# Mutating a minibinder against a response regulatory domain

The target is a response regulatory domain-containing protein from Betaproteobacteria.

Target sequence: MLVDDNEADNVFHEIMIRRAGFTGDVLIFDNGVDALDFMRQDQLRLPTCIFLDINMPMLDGFEVAIQAAPLLEGRDTTVLVMLTSSGSPQDRERAAQIPVISGYVTKPLAAALVRDMLAA

Starting binder: SDRERIAAYLEGIRRLLGDDPVLQRLARRFARVVLRRVRRGEISAAGAVDYLRTHYDAVYADA

Here is the predicted structure of the unmutated complex.
Amino acid sequence: MLVDDNEADNVFHEIMIRRAGFTGDVLIFDNGVDALDFMRQDQLRLPTCIFLDINMPMLDGFEVAIQAAPLLEGRDTTVLVMLTSSGSPQDRERAAQIPVISGYVTKPLAAALVRDMLAA
Amino acid sequence: SDRERIAAYLEGIRRLLGDDPVLQRLARRFARVVLRRVRRGEISAAGAVDYLRTHYDAVYADA
């Protein structure tokens, strides 16, 4: 699941996910509101990785993560990873304080990282 | 020129992804999206060069 208002980043990250060997569904949302609505309506039955951009209009990535936490509660097979363009120390610290956030990585998403996650 | 460098990086990324038709379709869409953003002024040509250089390097490192 990719959540990013930057269409170029979403397309590139889908490329990297496919290059890593993932053949399942890649869901793309260009804003946090639509992503949260999907999580509220969908019963995630498969292991899911959520890649969530920090800098988005209306709801930023931290606001999305906070609202997603109760929706993902009890889902041991769902992983939420924050994506950032620059890696602010303040944002890394904030991500570490939010339990639902499992990872914090700089863009672009590397195929090797996706492969490591798929192997887990 | 910056536009020539943009085209070179986009072609380089496409070639590094190989013959997979899914990856080639996505690479073409990626190119269209980046070029549209430059044309509309949403990102500068120099900014697009830096963006594409970083993304080319990410693809190259995995090749």
């Amino acid at each position: 699941m990719l959540v990013d208002d930057n269409e170029a980043d979403n397309v590139f990250h889908e490329i990297m996910i496919r290059r890593a060997g993932f053949t399942g569904d890649v869901l793309i949302f260009d804003n946090g509101v639509d992503a949260l609505d999907f999580m509220r309506q969908d019963q995630l039955r498969l292991p899911t990785c959520i890649f969530l951009d920090i800098n988005m209009p209306m709801l930023d990535g931290f606001e999305v993560a906070i609202q997603a936490a109760p929706l993902l509660e009890g889902r041991d097979t769902t992983v939420l990873v924050m994506l950032t363009s620059s890696g602010s120390p303040q944002d890394r610290e904030r991500a570490a304080q939010i339990p639902v956030i499992s990872g914090y990585v700089t863009k672009p998403l590397a195929a090797a990282l996706v492969r490591d996650m798929l192997a887990a | 020129s910056d536009r020539e460098r943009i085209a070179a990086y986009l072609e380089g990324i496409r070639r590094l992804l190989g013959d997979d038709p899914v990856l080639q379709r996505l690479a073409r869409r990626f190119a269209r999206v980046v070029l549209r953003r430059v044309r509309r002024g949403e990102i500068s040509a120099a900014g697009a060069v830096d963006y594409l250089r970083t993304h080319y390097d990410a693809v190259y490192a995995d090749a």

All structures and binding effects here are computed estimates that only experiments could confirm.

## Helix 3 and the target's Pro108 loop

Round 1 introduces D19S+T54V+Y60D into the binder. Of the old residues, only Thr54 touches the target, at Pro108. Predicted binding is about the same, so the start remains the working design. Valine, similar in size to threonine, keeps that contact, and the other positions stay off the interface.

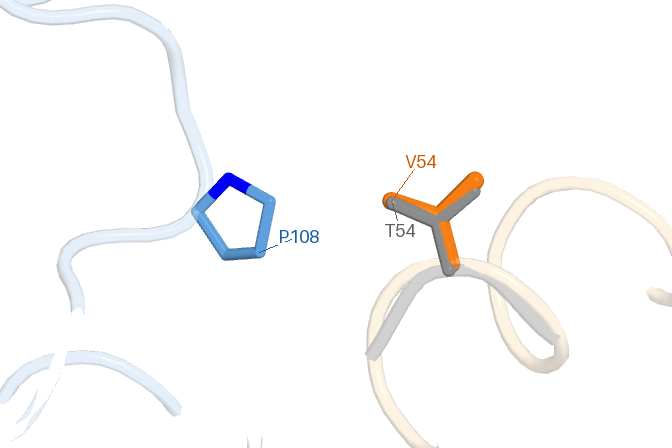
T54V beside target Pro108, with the old side chain gray, the new one orange and target residues blue. Only one of the repeated predictions is pictured each time, with dashes for its possible hydrogen bonds; the description keeps to bonds found in a majority of the models.

Round 2 tries V22T+R40N+H55R. Binder His55 rests on target Phe12 and Pro108, Val22 grazes target Arg18, and Arg40 has no steady partner. The variant is a better predicted binder and becomes the working design. Arg55 keeps the histidine's contacts and adds a salt bridge to target Asp9, against which binder Tyr51 now also packs, while binder Thr54 and Asp62 lose some packing. The new charge pair is the likeliest cause, though it is not tested alone.

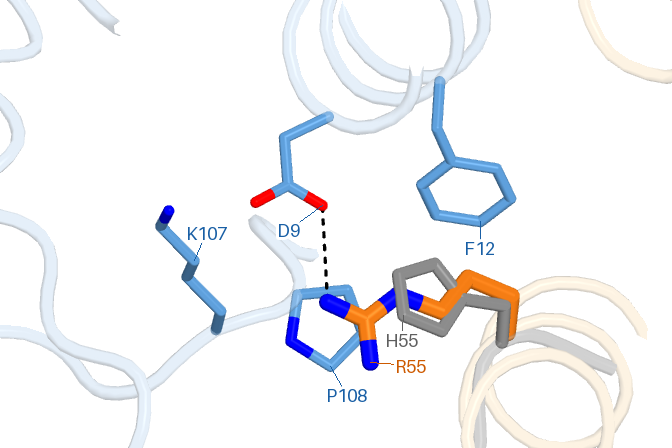
H55R with target Asp9, Phe12, Lys107 and Pro108.

In round 3, T54L+R55F+D62K replaces that arginine, along with Thr54, now just brushing target Pro108, and Asp62, which pairs with target Arg19 and Arg115. This is expected to hurt greatly. Phe55 preserves the packing but cannot pair with target Asp9, and Lys62 puts a positive charge near target Arg115. Lost salt bridges and added repulsion probably explain the drop.

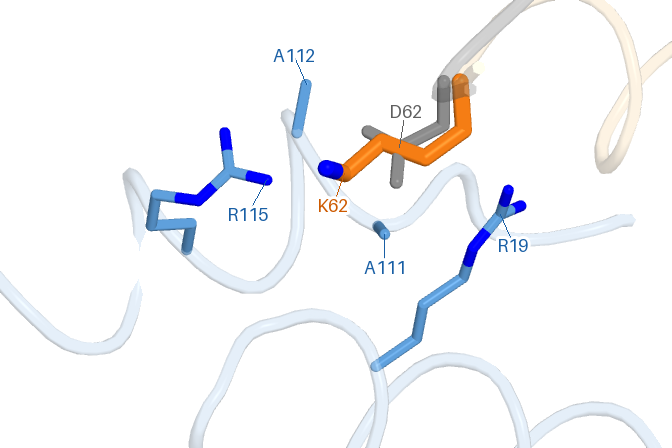
D62K with target Arg19, Ala111, Ala112 and Arg115.

## Along the target's helix

Round 4 is L16N+F30R+R36K. Binder Phe30 lies on target Ala8, Val11 and Phe12, Arg36 pairs with target Glu7, and Leu16 skims target Arg19. The result is a far poorer predicted binder, with no reliable placement on the target. Forcing a charged arginine into a nonpolar patch is a plausible cause.

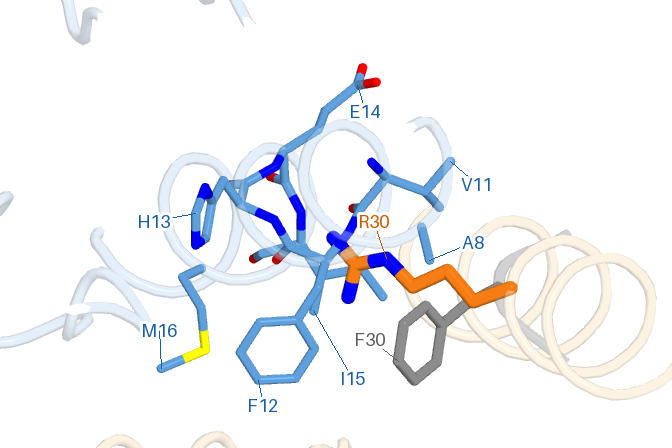
F30R, overlaid on the earlier design's pose, with target Ala8 and Val11 through Met16.

Round 5 makes L17F+L26M+R36A. Leu17 sits against target Ile15 and Arg19, Leu26 against target Glu14 and Ile15, and Arg36 bridges to target Glu7. Together the mutations are expected to hurt. Phe17 and Met26 keep the same partners, but Ala36 loses the bridge, and binder Tyr51 loses its contacts with target Ala8 and the Asp9 backbone. That end of the interface may have loosened.

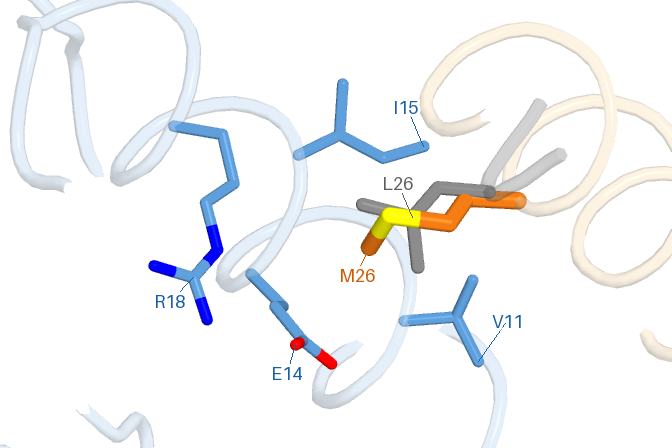
L26M with target Val11, Glu14, Ile15 and Arg18.

Round 6, L16Q+L17F+L23E, changes the binder leucines around target Ile15, Arg18 and Arg19. The variant is a much poorer predicted binder. Gln16 gains a backbone hydrogen bond with target Arg19 and Phe17 reaches target Met16, but Glu23 gives up the packing on target Ile15 and Arg18. It forms no salt bridge with the nearby arginines, so its charge seems a poor trade for nonpolar contact.

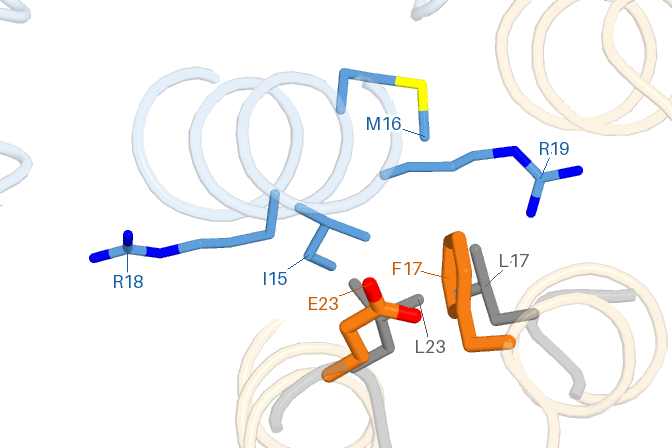
L17F and L23E with target Ile15, Met16, Arg18 and Arg19.

Round 7 tests L17A+V34I+A63G. Leu17 covers target Ile15 and Arg19, while Val34 and Ala63 only graze target Ala8 and Arg19, respectively. The set is expected to hurt badly. Ala17 and Gly63 hold no steady contact, although binder Leu16 settles onto target Arg19. Alanine is probably too short to replace the leucine.

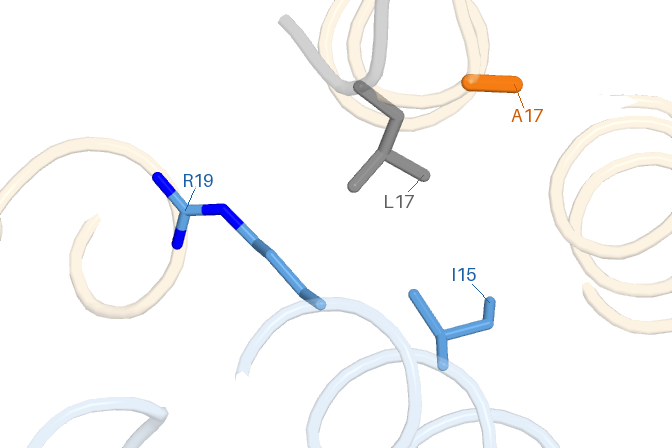
L17A with target Ile15 and Arg19.

Round 8 brings L26S+V34F+V59F. Leu26 meets target Glu14 and Ile15, Val34 brushes target Ala8, and Val59 rests on target Phe12 with a backbone hydrogen bond to target Arg19. A far poorer predicted binder results, and no convincing complex emerges. Serine may remove useful packing while the phenylalanines crowd their neighbors.

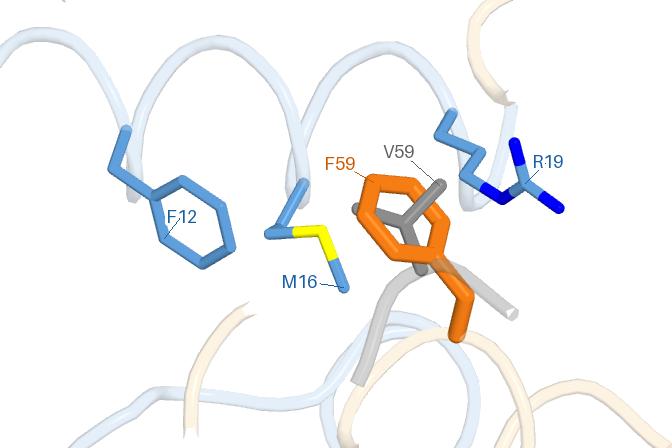
V59F with target Phe12, Met16 and Arg19.

## From target Asp9 to Arg19

Round 9 applies L23V+R29S+Y51F. Leu23 lies against target Ile15 and Arg18, Arg29 engages target Glu7 and Val11, and Tyr51 packs against target Ala8 and Asp9, hydrogen bonding to the latter. This is a poorer predicted binder. Phe51 keeps the packing but has no hydroxyl for the hydrogen bonds, and the shorter Val23 and Ser29 hardly reach the target. Any of these losses could contribute.

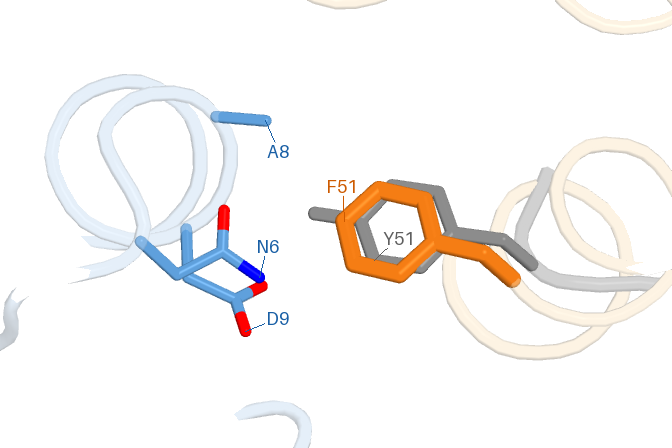
Y51F with target Asn6, Ala8 and Asp9.

Round 10, Y51V+V59D+D62W, alters Tyr51 at target Asp9, Val59 at target Phe12, and Asp62 at target Arg19 and Arg115. It is expected to hurt severely. The binding arrangement is too uncertain to read, but removing polar partners while placing a charge against target Phe12 is likely costly.

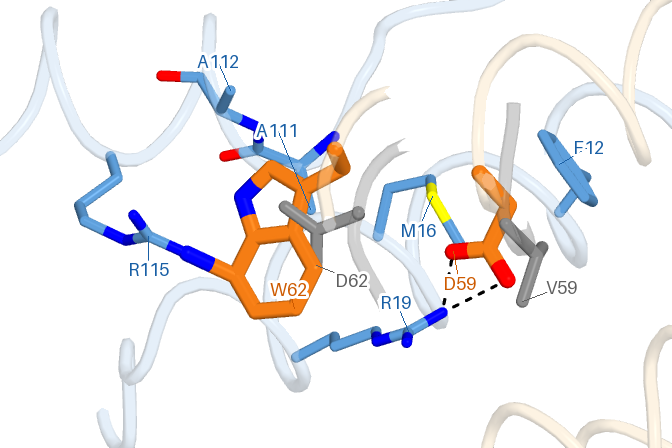
D62W and V59D with target Phe12, Met16, Arg19, Ala111, Ala112 and Arg115.

Round 11 combines L23E+F30H+V33R on binder helix 2. Leu23 contacts target Ile15 and Arg18, Phe30 the patch around target Val11, and Val33 target Glu7 and Ala8. The variant is a far poorer predicted binder and finds no dependable docking position. Making this nonpolar face polar presumably removes much of the benefit of burying it.

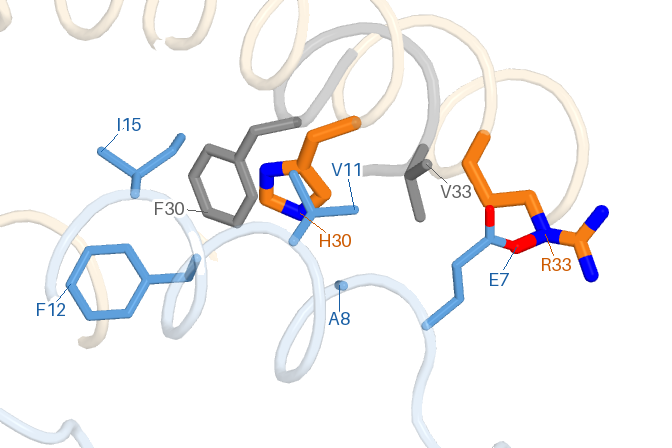
F30H and V33R with target Glu7, Ala8, Val11, Phe12 and Ile15.

In round 12, L23M+L26F+R36F replaces leucines that lie on target Ile15 and the arginine paired with target Glu7. These mutations are expected to hurt a great deal. Phe26 keeps its partners, but Met23 makes only glancing contact, Phe36 has no steady partner, and binder Tyr51 slips off target Ala8. Hydrophobic bulk apparently cannot substitute for fit and charge pairing.

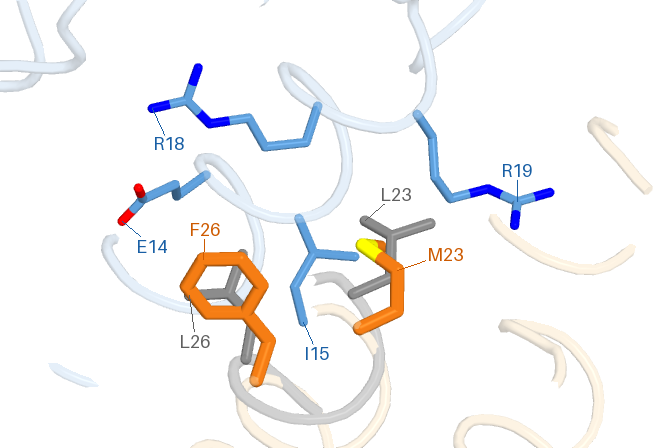
L26F and L23M with target Glu14, Ile15, Arg18 and Arg19.

## The binder's C-terminal end and its neighbors

Round 13 tries F30G+D62Q+A63R. Phe30 covers target Ala8, Val11 and Phe12, Asp62 bridges target Arg19 and Arg115, and Ala63 skims target Arg19. The outcome is a much poorer predicted binder. Gln62 trades the salt bridges for hydrogen bonds with target Arg19 and Ala112, while Gly30 only grazes target Val11. Losing the ring probably leaves a gap, and glycine may also weaken the helix.

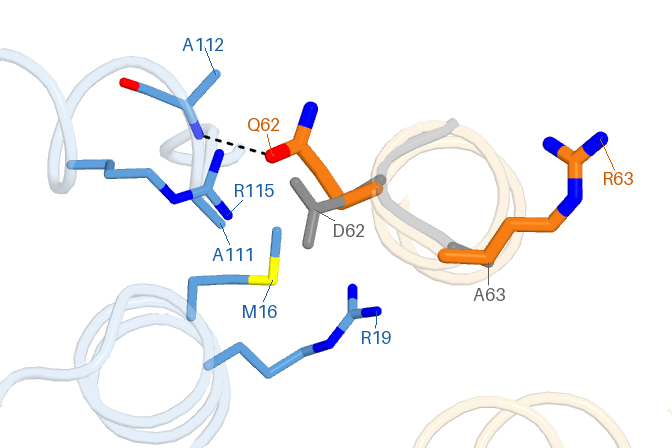
D62Q and A63R with target Met16, Arg19, Ala111, Ala112 and Arg115.

Round 14 makes R29K+A58E+A63N. Arg29 pairs with target Glu7 and rests on target Val11, Ala58 brushes target Met16 and Pro108, and Ala63 brushes target Arg19. The combination is expected to help and becomes the working design. Glu58 packs against target Pro108 and Ala110, Asn63 hydrogen bonds to target Arg19, and binder Leu23 also reaches that arginine. These gains seem to outweigh the salt bridge that Lys29 gives up.

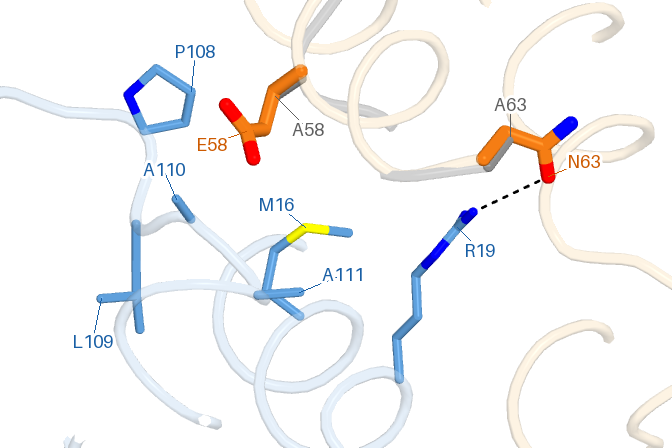
A58E and A63N with target Met16, Arg19 and Pro108 through Ala111.

Round 15 is L17R+V33A+E58K. Leu17 touches target Ile15 and Arg19, Val33 target Glu7 and Ala8, and Glu58 target Pro108 and Ala110. This yields a far poorer predicted binder. Ala33 keeps its contacts, but Arg17 sits close to target Arg19, Lys58 loses target Ala110, and binder Asp62 loses its bridge to target Arg115. Extra positive charge probably suits this arginine-rich region badly.

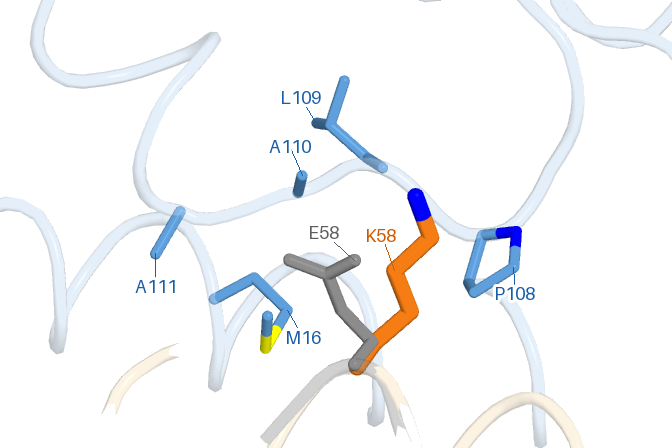
E58K with target Met16 and Pro108 through Ala111.

Round 16 introduces D19P+E42I+N63Q in the binder's loops. Its Asp19 and Glu42 have no steady target contact, and Asn63 hydrogen bonds to target Arg19. The variant is a better predicted binder and is carried forward. Gln63 loses that bond, and binder Leu23 and Arg37 shed contacts, while Phe30 reaches target Ile15 and Val59 regains its backbone hydrogen bond to target Arg19. These mixed changes do not clearly explain the gain, though the proline might stiffen its loop.

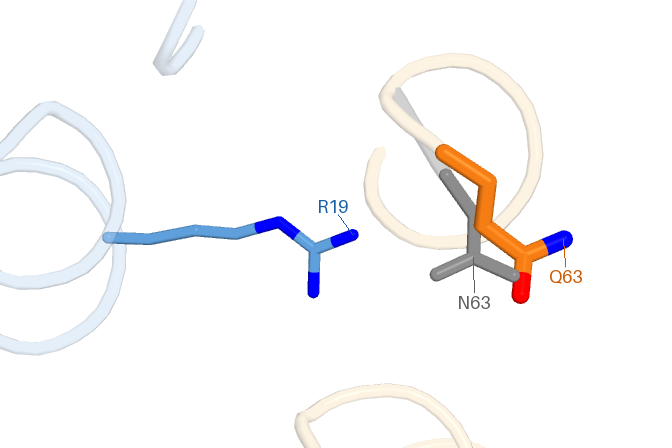
N63Q with target Arg19.

## The whole interface

The best design carries V22T+R40N+H55R from round 2, R29K+A58E from round 14 and D19P+E42I+N63Q from round 16. It is a far better predicted binder than the start, with a confidently modelled interface.

Final binder: SDRERIAAYLEGIRRLLGPDPTLQRLARKFARVVLRRVRNGIISAAGAVDYLRTRYDEVYADQ

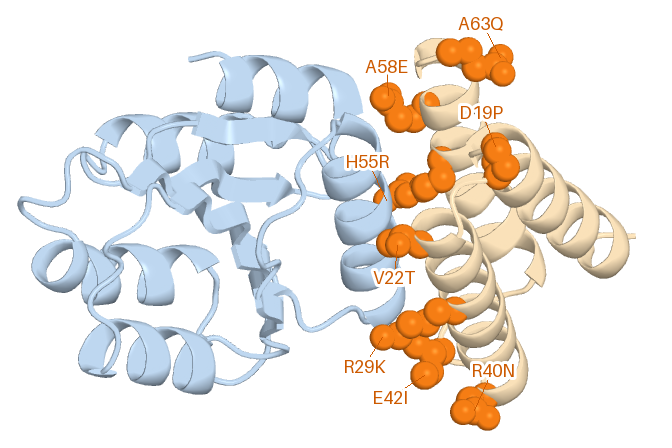
The final complex, with the target pale blue, the binder pale orange and side chains that differ from the start as orange spheres.

Because the mutations come in groups, each position's role is an inference. The predictions favor a well-fitted nonpolar face, with binder Leu17, Leu23, Leu26, Phe30, Val33 and Val59 lying along the target helix that bears Ala8, Val11, Phe12 and Ile15. Around it they favor matched polar groups: the Tyr51 hydroxyl and positive Arg55 for target Asp9, positive Arg36 for target Glu7, and negative Asp62 for target Arg19 and Arg115, with Glu58 reaching the target's Pro108 loop. The salt bridge from binder position 29 and the hydrogen bond from position 63 appear dispensable.

The predictions disfavor shrinking or charging the nonpolar face, especially at binder positions 17, 23 and 30, and show no benefit from making it bulkier. They also argue against removing the partners of target Asp9, or bringing positive charge near target Arg19 and Arg115.